Reading the interface of a minibinder against a sensor histidine kinase

The target sequence, from a cyanobacterial two-component sensor histidine kinase and possibly just one of its domains, is: MSRFLYETSISYKGYLIIPFLLARMGGQMIYSYALLAEEGYKNDLHKAINPSEICSNNLKEMIKIAQQHINEQEKSSDLEKNDYFEERYTYQNNLIIIHQEYQKCFYDHYPPNELRNIAAPTLFLDANDCMNWIQQKLSRHQVKWA

The starting design, a helical minibinder of 64 residues, is: QKTEEEITDEANEEAYKLIREFLKKEYEGDTDSPEMKYLRRSIRLYREFFEGEISYEELMEKLQ

In silico complex, binder last:
């Protein structure tokens, strides 16, 4: 299974558009995409794989196709909410999404090859503490002997 | 037992519901109520599950 291209992801109208390489055909890359929705499983498009059913050999065009599909939905997001996907980072091809609520921080963590949120429910005072914690876990398997 | 993906998805959704409830109550000044003690313990148990320290069966048993 090809990895998700988290570094190229785009936040759009309460969704995160995540391209991925579907296939390589004669030196040509064929892209697809996946979606995360801020509402999670309450939104039928959460973790959907290419609901447009259209692929592209151009990454920017793939993103436009995804955006067009999103535009066809009833998208109204709460205008007062922070962008759920705005504060996000990639590290060793993992996707980390930071959530700051009630003056605390927690996170989502998606591994390189699957859209399964594996974040442990840990609270931090700020995003720096959160990212340092995550980077340490990913840099060392904590169970290894020194 | 269900597939690992199904278990992880269900556990994640429940853990995040508990985190948000905990944060809201903490922000409102509730730090020591029985409800807050339950939330704090439950969040710790979910953390242990996601960290691989206890199994899903152990998690469900300890949450009762």
């Amino acid at each position: 299974m090809s990895r998700f291209l988290y570094e190229t992801s785009i936040s759009y109208k309460g969704y995160l558009i995540i391209p991925f390489l579907l296939a390589r055909m004669g030196g040509q890359m064929i892209y697809s995409y996946a979606l995360l929705a801020e509402e999670g499983y309450k939104n039928d498009l959460h973790k959907a794989i290419n609901p447009s059913e259209i692929c592209s050999n151009n990454l920017k065009e793939m993103i436009k196709i995804a955006q067009q599909h999103i535009n066809e939905q009833e998208k109204s997001s709460d205008l007062e909410k922070n962008d759920y996907f705005e504060e996000r980072y990639t590290y060793q091809n993992n996707l980390i999404i930071i959530h700051q609520e009630y003056q605390k921080c927690f996170y989502d963590h998606y591994p390189p090859n699957e859209l399964r949120n594996i974040a442990a429910p840990t609270l931090f005072l700020d995003a720096n503490d959160c990212m340092n914690w995550i980077q340490q876990k990913l840099s060392r398997h904590q169970v290894k002997w020194a | 037992q269900k597939t690992e993906e199904e278990i992880t998805d269900e556990a994640n959704e429940e853990a995040y519901k508990l985190i948000r409830e905990f944060l809201k109550k903490e922000y409102e000044g509730d730090t020591d109520s029985p409800e807050m003690k339950y939330l704090r313990r439950s969040i710790r148990l979910y953390r242990e599950f996601f960290e691989g320290e206890i199994s899903y069966e152990e998690l469900m048993e300890k949450l009762q």

The binder's first helix lies across a site made of strands and loops. The target's strands present Glu101, Lys104 and Phe106, and its loops supply Tyr41, Lys47, Tyr102 and the stretch from Arg116 to Leu123. The second helix meets the target around Ala120 and Pro121. All structures here are models, and every verdict on stronger, weaker or unchanged binding comes from computation, not measurement. Each mutant is made from, and compared with, the best design so far, called the baseline. Below, residues belong to the binder unless identified as the target's.

1. Y16I/E26Q changes two residues of the first helix. Tyr16 packs against target Phe106 and Tyr107 and hydrogen-bonds to the latter's backbone, while Glu26 forms a salt bridge with target Lys104. The pair is predicted to be very harmful, and the baseline stays. The mutant cannot be placed reliably on the target, so its contacts are unknown. Isoleucine lacks tyrosine's reach and hydroxyl, and glutamine lacks glutamate's charge; either loss could matter.

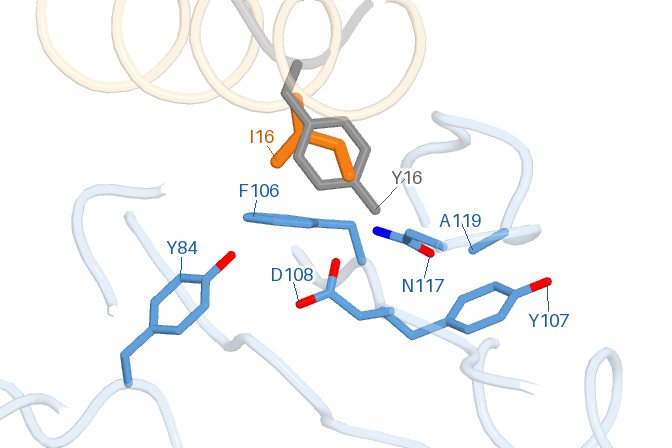
Y16I near target Phe106, Tyr107 and Asp108, with the old side chain gray, the new one orange and target residues blue. Here and below, any dashes link polar atoms that lie close in one sampled model; the text counts only contacts that most of the models share.

2. R20Y/K24I removes two positive charges. Arg20 pairs with target Glu101 and rests on target Phe106, and Lys24 lies against target Tyr102. Predicted binding is sharply reduced, and neither mutation is kept. Again the modelling yields no trustworthy placement. Losing the salt bridge is a plausible cause, though this mutant cannot separate the two changes.

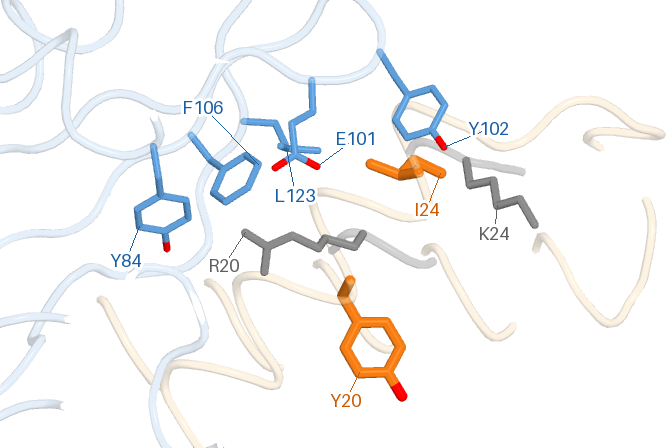
R20Y/K24I overlaid on the baseline's pose, with target Glu101, Tyr102 and Phe106.

3. E14Y/Y46H alters the margins of the interface: Glu14 has no lasting contact with the target, and Tyr46, in the second helix, only grazes target Pro121. The mutant is far superior by the score and becomes the baseline. Tyr14 is no more engaged than its predecessor, and His46 likewise just brushes the proline. Nearby contacts shift, with Glu13 gaining a hydrogen bond to target His46, but they do not explain so large a gain. An effect on the binder's own fold or seating is possible.

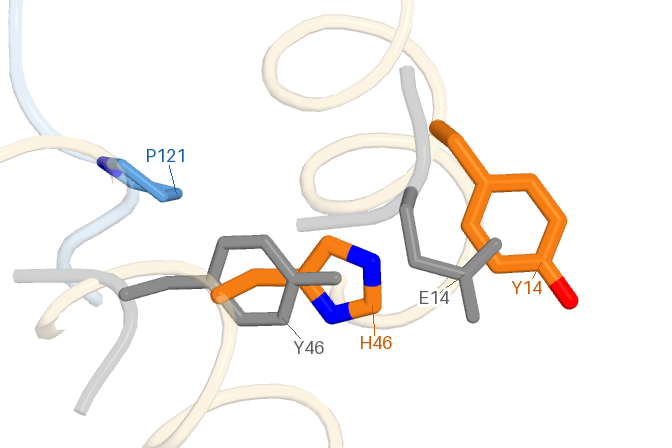
Y46H/E14Y, shown with target Pro121.

4. E13Y/F50M touches both helices. Glu13 hydrogen-bonds to target His46 and the backbone of target Tyr41, and forms a salt bridge with target Lys47. Phe50 covers target residues Ile118 through Pro121. Together the mutations are predicted to stabilize the complex, and both are carried forward. Tyr13 packs against target Tyr41 and Lys42, while Met50 keeps to target Ala120 and Pro121. A ring may suit that loop better than an exposed charge does, but the methionine could share the credit.

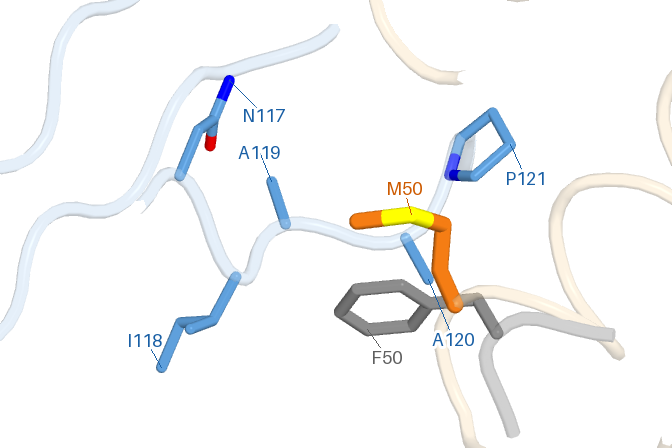
F50M beside target Ile118, Ala119, Ala120 and Pro121.

5. Y16K replaces the tyrosine that lies against target Phe106, Tyr107 and Pro121 and hydrogen-bonds to the target's backbone. This mutation is expected to help, and it joins the baseline. Lys16 still packs on target Phe106, and it adds a salt bridge to target Asp108 and a hydrogen bond to target Tyr84. Lysine probably fits because its hydrocarbon stem can lie on the aromatic ring while its charged tip reaches the acid.

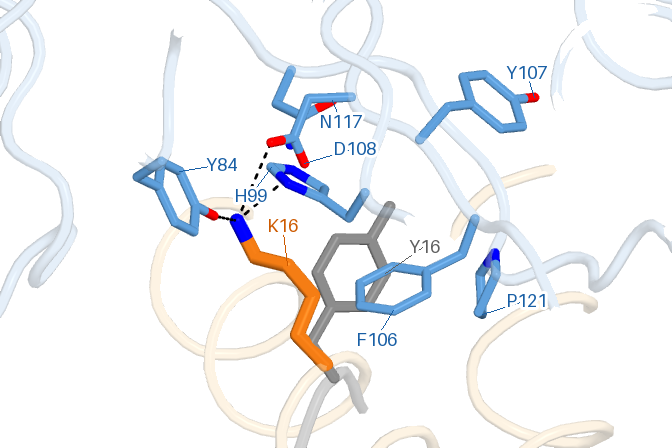
Y16K among target Tyr84, Phe106, Tyr107 and Asp108.

6. K16L/E51A exchanges that lysine, with its links to target Tyr84, Phe106 and Asp108, and shortens Glu51, which rests on target Ala120. The combination is predicted to destabilize the complex severely and is dropped. Leu16 retains only the packing on target Phe106, and Ala51 loses touch with the target. Both mutants with a purely aliphatic residue at 16 fare badly, suggesting that a polar tip matters here, although each carries a second mutation.

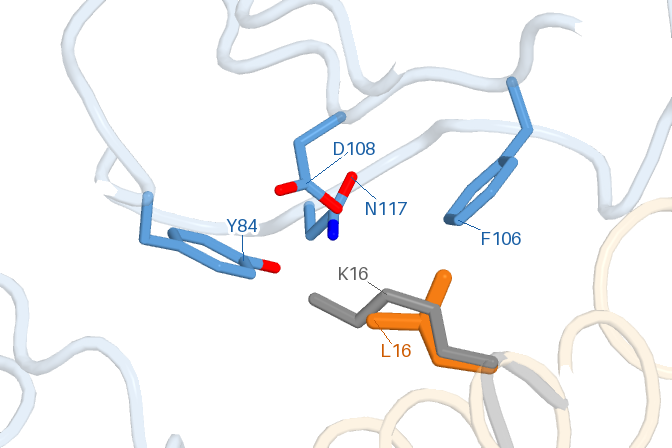
K16L with target Tyr84, Phe106 and Asp108.

7. Y13F/I19L makes two conservative swaps. Tyr13 sits against target Tyr41 and Lys42, and Ile19 against target Phe106 and Pro121. Predicted binding is essentially unchanged, so the baseline stands. Phe13 keeps the same partners, which suggests that the ring matters more than the hydroxyl. Leu19 preserves the hydrophobic packing and also reaches target Leu123.

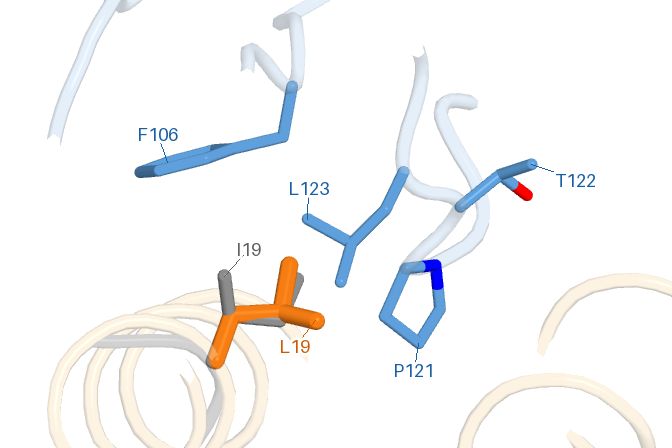
I19L next to target Phe106, Pro121 and Leu123.

8. E35K reverses a charge in the second helix, at a residue with no persistent target contact. The change is predicted to be harmless but brings no gain, and it is not adopted. Lys35 also stays clear of the target, which presumably explains why the sign of the charge matters so little.

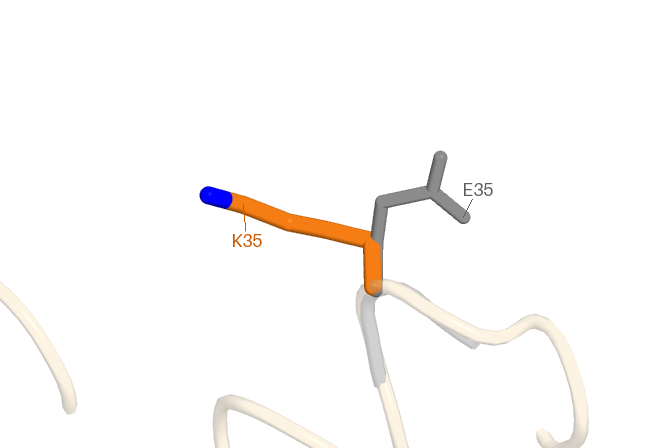
E35K, with no target residue close enough to be drawn.

9. T8Y/Y27M acts at opposite ends of the first helix. Thr8 makes only glancing contact with target Arg116 and Asn117, and Tyr27 packs against target Tyr102. This mutant is inferior by the score and is set aside. Tyr8 now leans on target Arg116, and Met27 touches target Tyr102 and Gln103, but Leu23 loses its contact with target Phe106. Added contacts need not mean a better fit, and these do not reveal which mutation is responsible.

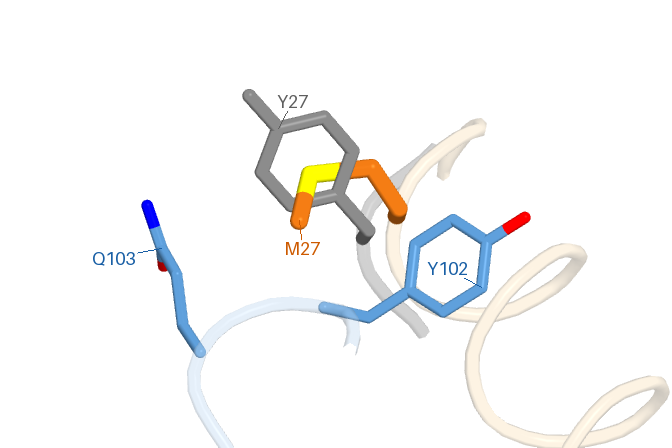
Y27M beside target Tyr102 and Gln103.

10. Y27S, on its own, strips away the ring that lies against target Tyr102. The mutation is expected neither to help nor to hurt, and the baseline keeps its tyrosine. Even the small Ser27 touches target Tyr102, so a ring seems dispensable here. Leu23 again loses target Phe106, this time without penalty. That shifts suspicion in the previous mutant toward Tyr8, without clearing methionine.

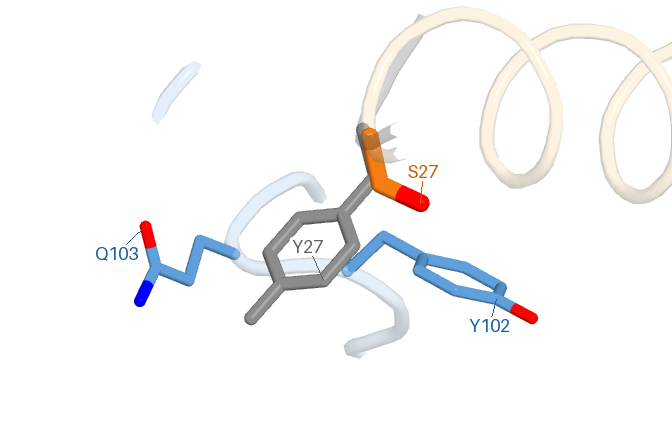
Y27S beside target Tyr102 and Gln103.

11. E26W puts a large aromatic residue in place of the glutamate that pairs with target Lys104. Predicted binding stays about level, and the baseline is retained. Trp26 packs against the same target lysine. Either this packing makes up for the salt bridge, or the bridge contributes little, as is common for exposed ion pairs.

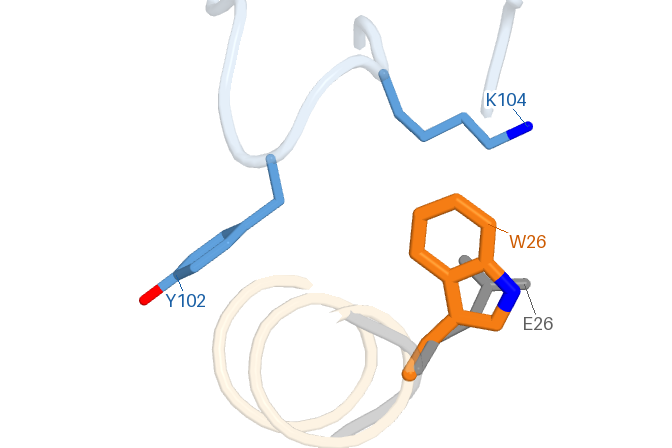
E26W near target Tyr102 and Lys104.

12. T8I/N12Q changes neighbors one helical turn apart. Thr8 skims target Arg116 and Asn117, and Asn12 packs against target Asn117. Predicted binding is improved, and this mutant is the new baseline. Ile8 packs on target Arg116, Gln12 hydrogen-bonds to the backbone of target Asn117 and Ala119, and Glu4 gains a salt bridge to target Arg116. Glutamine's extra length plausibly brings its amide to the loop backbone while isoleucine covers the arginine's stem, though their contributions are not separated. Lys16 gives up its hydrogen bond to target Tyr84, so that bond appears optional.

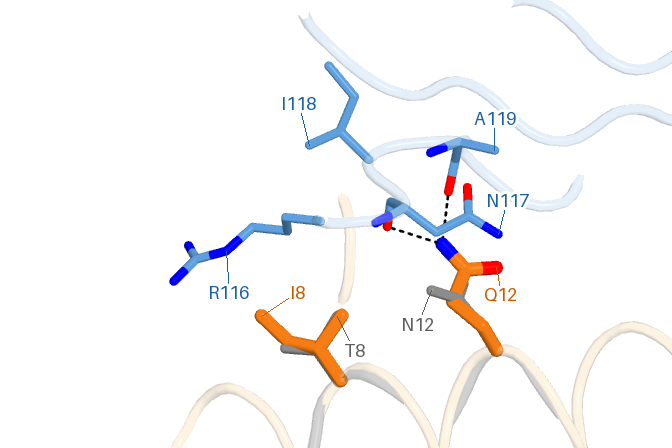
N12Q/T8I along target Arg116, Asn117, Ile118 and Ala119.

13. I8Y/R47Y introduces two tyrosines. Ile8 rests on target Arg116, while Arg47 packs against target Pro121 and hydrogen-bonds to its backbone. The mutations are expected to hurt, and the baseline holds. Tyr8 still touches target Arg116, but Glu4 loses its salt bridge there. Tyr47 packs on target Ala120 and Pro121 without the hydrogen bond. Either loss could count; tyrosine at 8 has now appeared in two inferior mutants and may be too bulky.

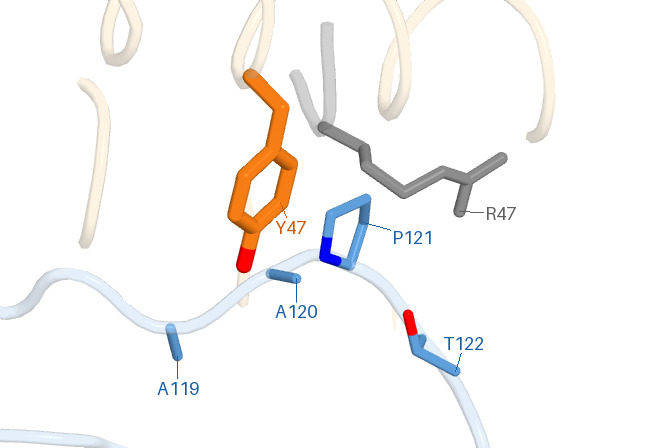
R47Y with target Ala119, Ala120, Pro121 and Thr122.

14. Q12H/Y13E changes Gln12, which bonds to the backbone of target Asn117 and Ala119, and Tyr13, which in this baseline packs against target Glu39, Tyr41 and Lys42. The pair is predicted to be strongly harmful and is discarded. His12 still hydrogen-bonds to target Asn117 and Ala119, but Glu13 finds no stable partner, failing to recover the contacts glutamate made earlier. Glu4 and Ile8 also lose their hold on target Arg116. The missing ring is a likely contributor, though histidine may add to the cost.

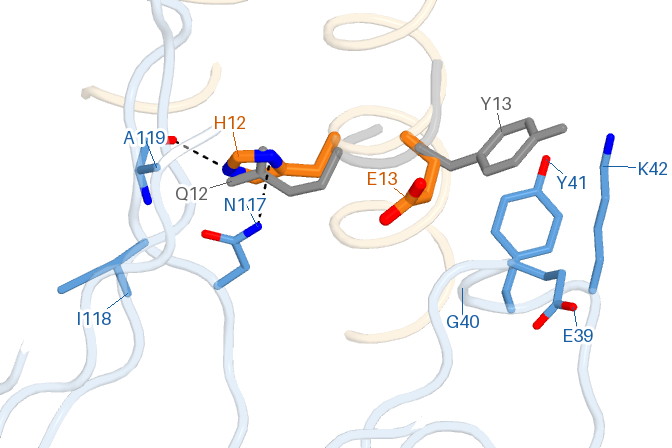
Q12H/Y13E with target Glu39, Tyr41, Lys42, Asn117 and Ala119.

15. D9E/Q12R lengthens two side chains. Asp9 forms a salt bridge with target Lys47, and Gln12 holds the backbone of target Asn117 and Ala119. Predicted binding is reduced, so both mutations are left behind. Glu9 and Arg12 reproduce those interactions, yet Glu4 and Ile8 lose contact with target Arg116. The longer side chains may displace this end of the helix, or Arg12 may repel the target's arginine.

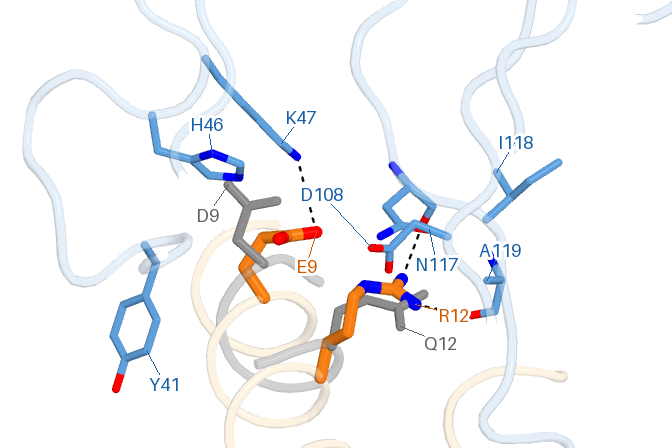
Q12R/D9E with target Lys47, Asn117 and Ala119.

16. E26D shortens the acid that pairs with target Lys104. The change is predicted to be neutral, leaving the baseline as it is. Asp26 hardly reaches the target lysine, and the salt bridge is gone. With the tryptophan result, this suggests that the bridge is worth little, and it points to Y16I as the likelier problem in the first mutant.

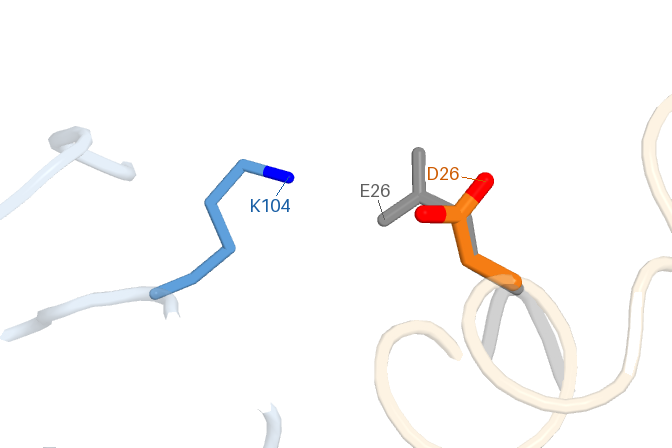
E26D opposite target Lys104.

17. Y13S removes the ring that packs against target Glu39, Tyr41 and Lys42. This single mutation is predicted to destabilize the complex and is not kept. Ser13 makes no sustained contact. As with the return to glutamate, Glu4 and Ile8 lose target Arg116, and Asp9 no longer packs on target Lys47. Since phenylalanine is tolerated and serine is not, the ring probably helps seat the whole beginning of the helix.

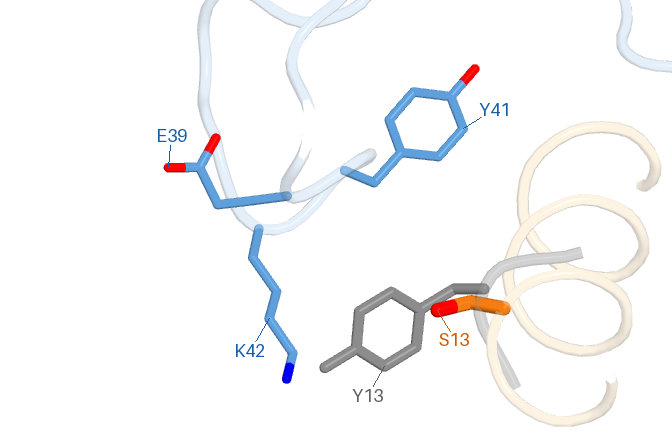
Y13S facing target Glu39, Tyr41 and Lys42.

18. I19L/K24V changes Ile19, now packed against target Phe106, Pro121 and Leu123, and Lys24, which lies on target Tyr102. The mutant is about equal by the score and does not replace the baseline. Leu19 and Val24 keep the same partners. Position 24 apparently needs no positive charge, which makes R20Y the likelier cause of the second mutant's large drop.

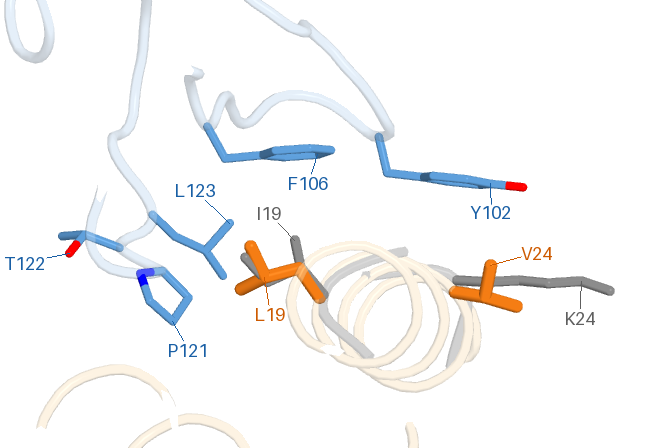
I19L/K24V with target Tyr102, Phe106, Pro121 and Leu123.

19. I8V trims a methyl group from the residue resting on target Arg116. It is predicted to be harmless, with no clear benefit, so isoleucine remains. Val8 still packs against the target arginine, suggesting that a compact branched side chain is enough.

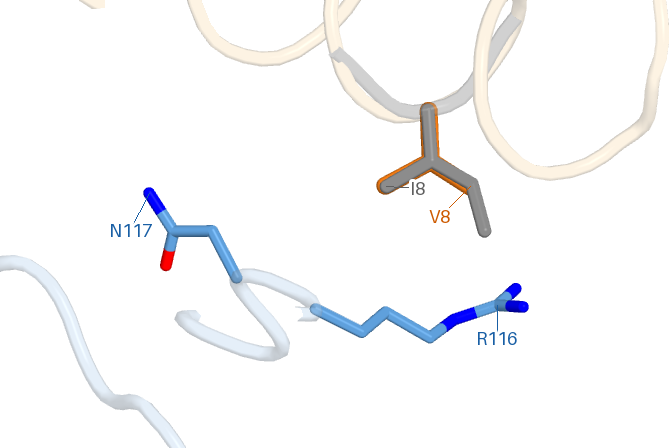
I8V next to target Arg116 and Asn117.

The best design overall is mutant 12, which carries T8I/N12Q/E13Y/E14Y/Y16K/Y46H/F50M. It is far superior to the start by the score, and its interface is predicted with confidence. Its sequence is: QKTEEEIIDEAQYYAKKLIREFLKKEYEGDTDSPEMKYLRRSIRLHREFMEGEISYEELMEKLQ

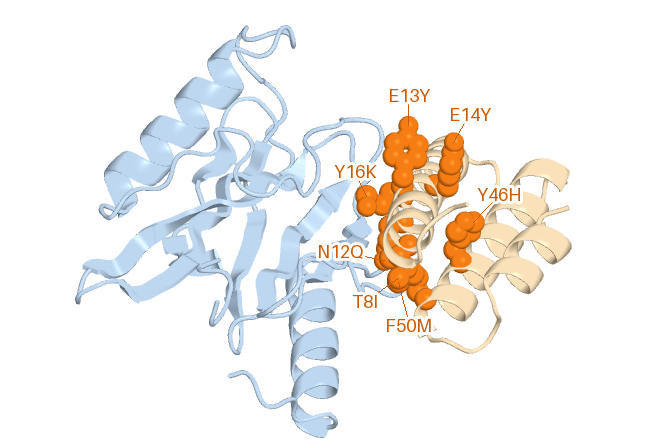
The final complex, with the target pale blue, the binder pale orange and side chains that differ from the start as orange spheres.

The predictions favor a binder whose first helix carries most of the interface. The best-supported choices are an aromatic ring at 13, against target Tyr41 and Lys42, and lysine at 16, lying on target Phe106 and reaching target Asp108. Evidence from paired mutations also favors a compact hydrophobic residue at 8 beside target Arg116, glutamine at 12 for the backbone of target Asn117 and Ala119, and arginine at 20 opposite target Glu101. Isoleucine or leucine serves at 19 on the hydrophobic patch of target Phe106, Pro121 and Leu123, which Ala15, Phe22 and Leu23 also cover, though those three are untested. From the second helix, Arg47 and Met50 meet target Pro121. Tyr14 and His46 arrive together with a large predicted gain that their contacts leave unexplained.

Positions 24, 26, 27 and 35 appear to allow some freedom. The predictions argue against serine at 13 and, less directly because other mutations accompany them, against a return to glutamate at 13, a purely aliphatic residue at 16, histidine or arginine at 12, and tyrosine at 8, 20 or 47.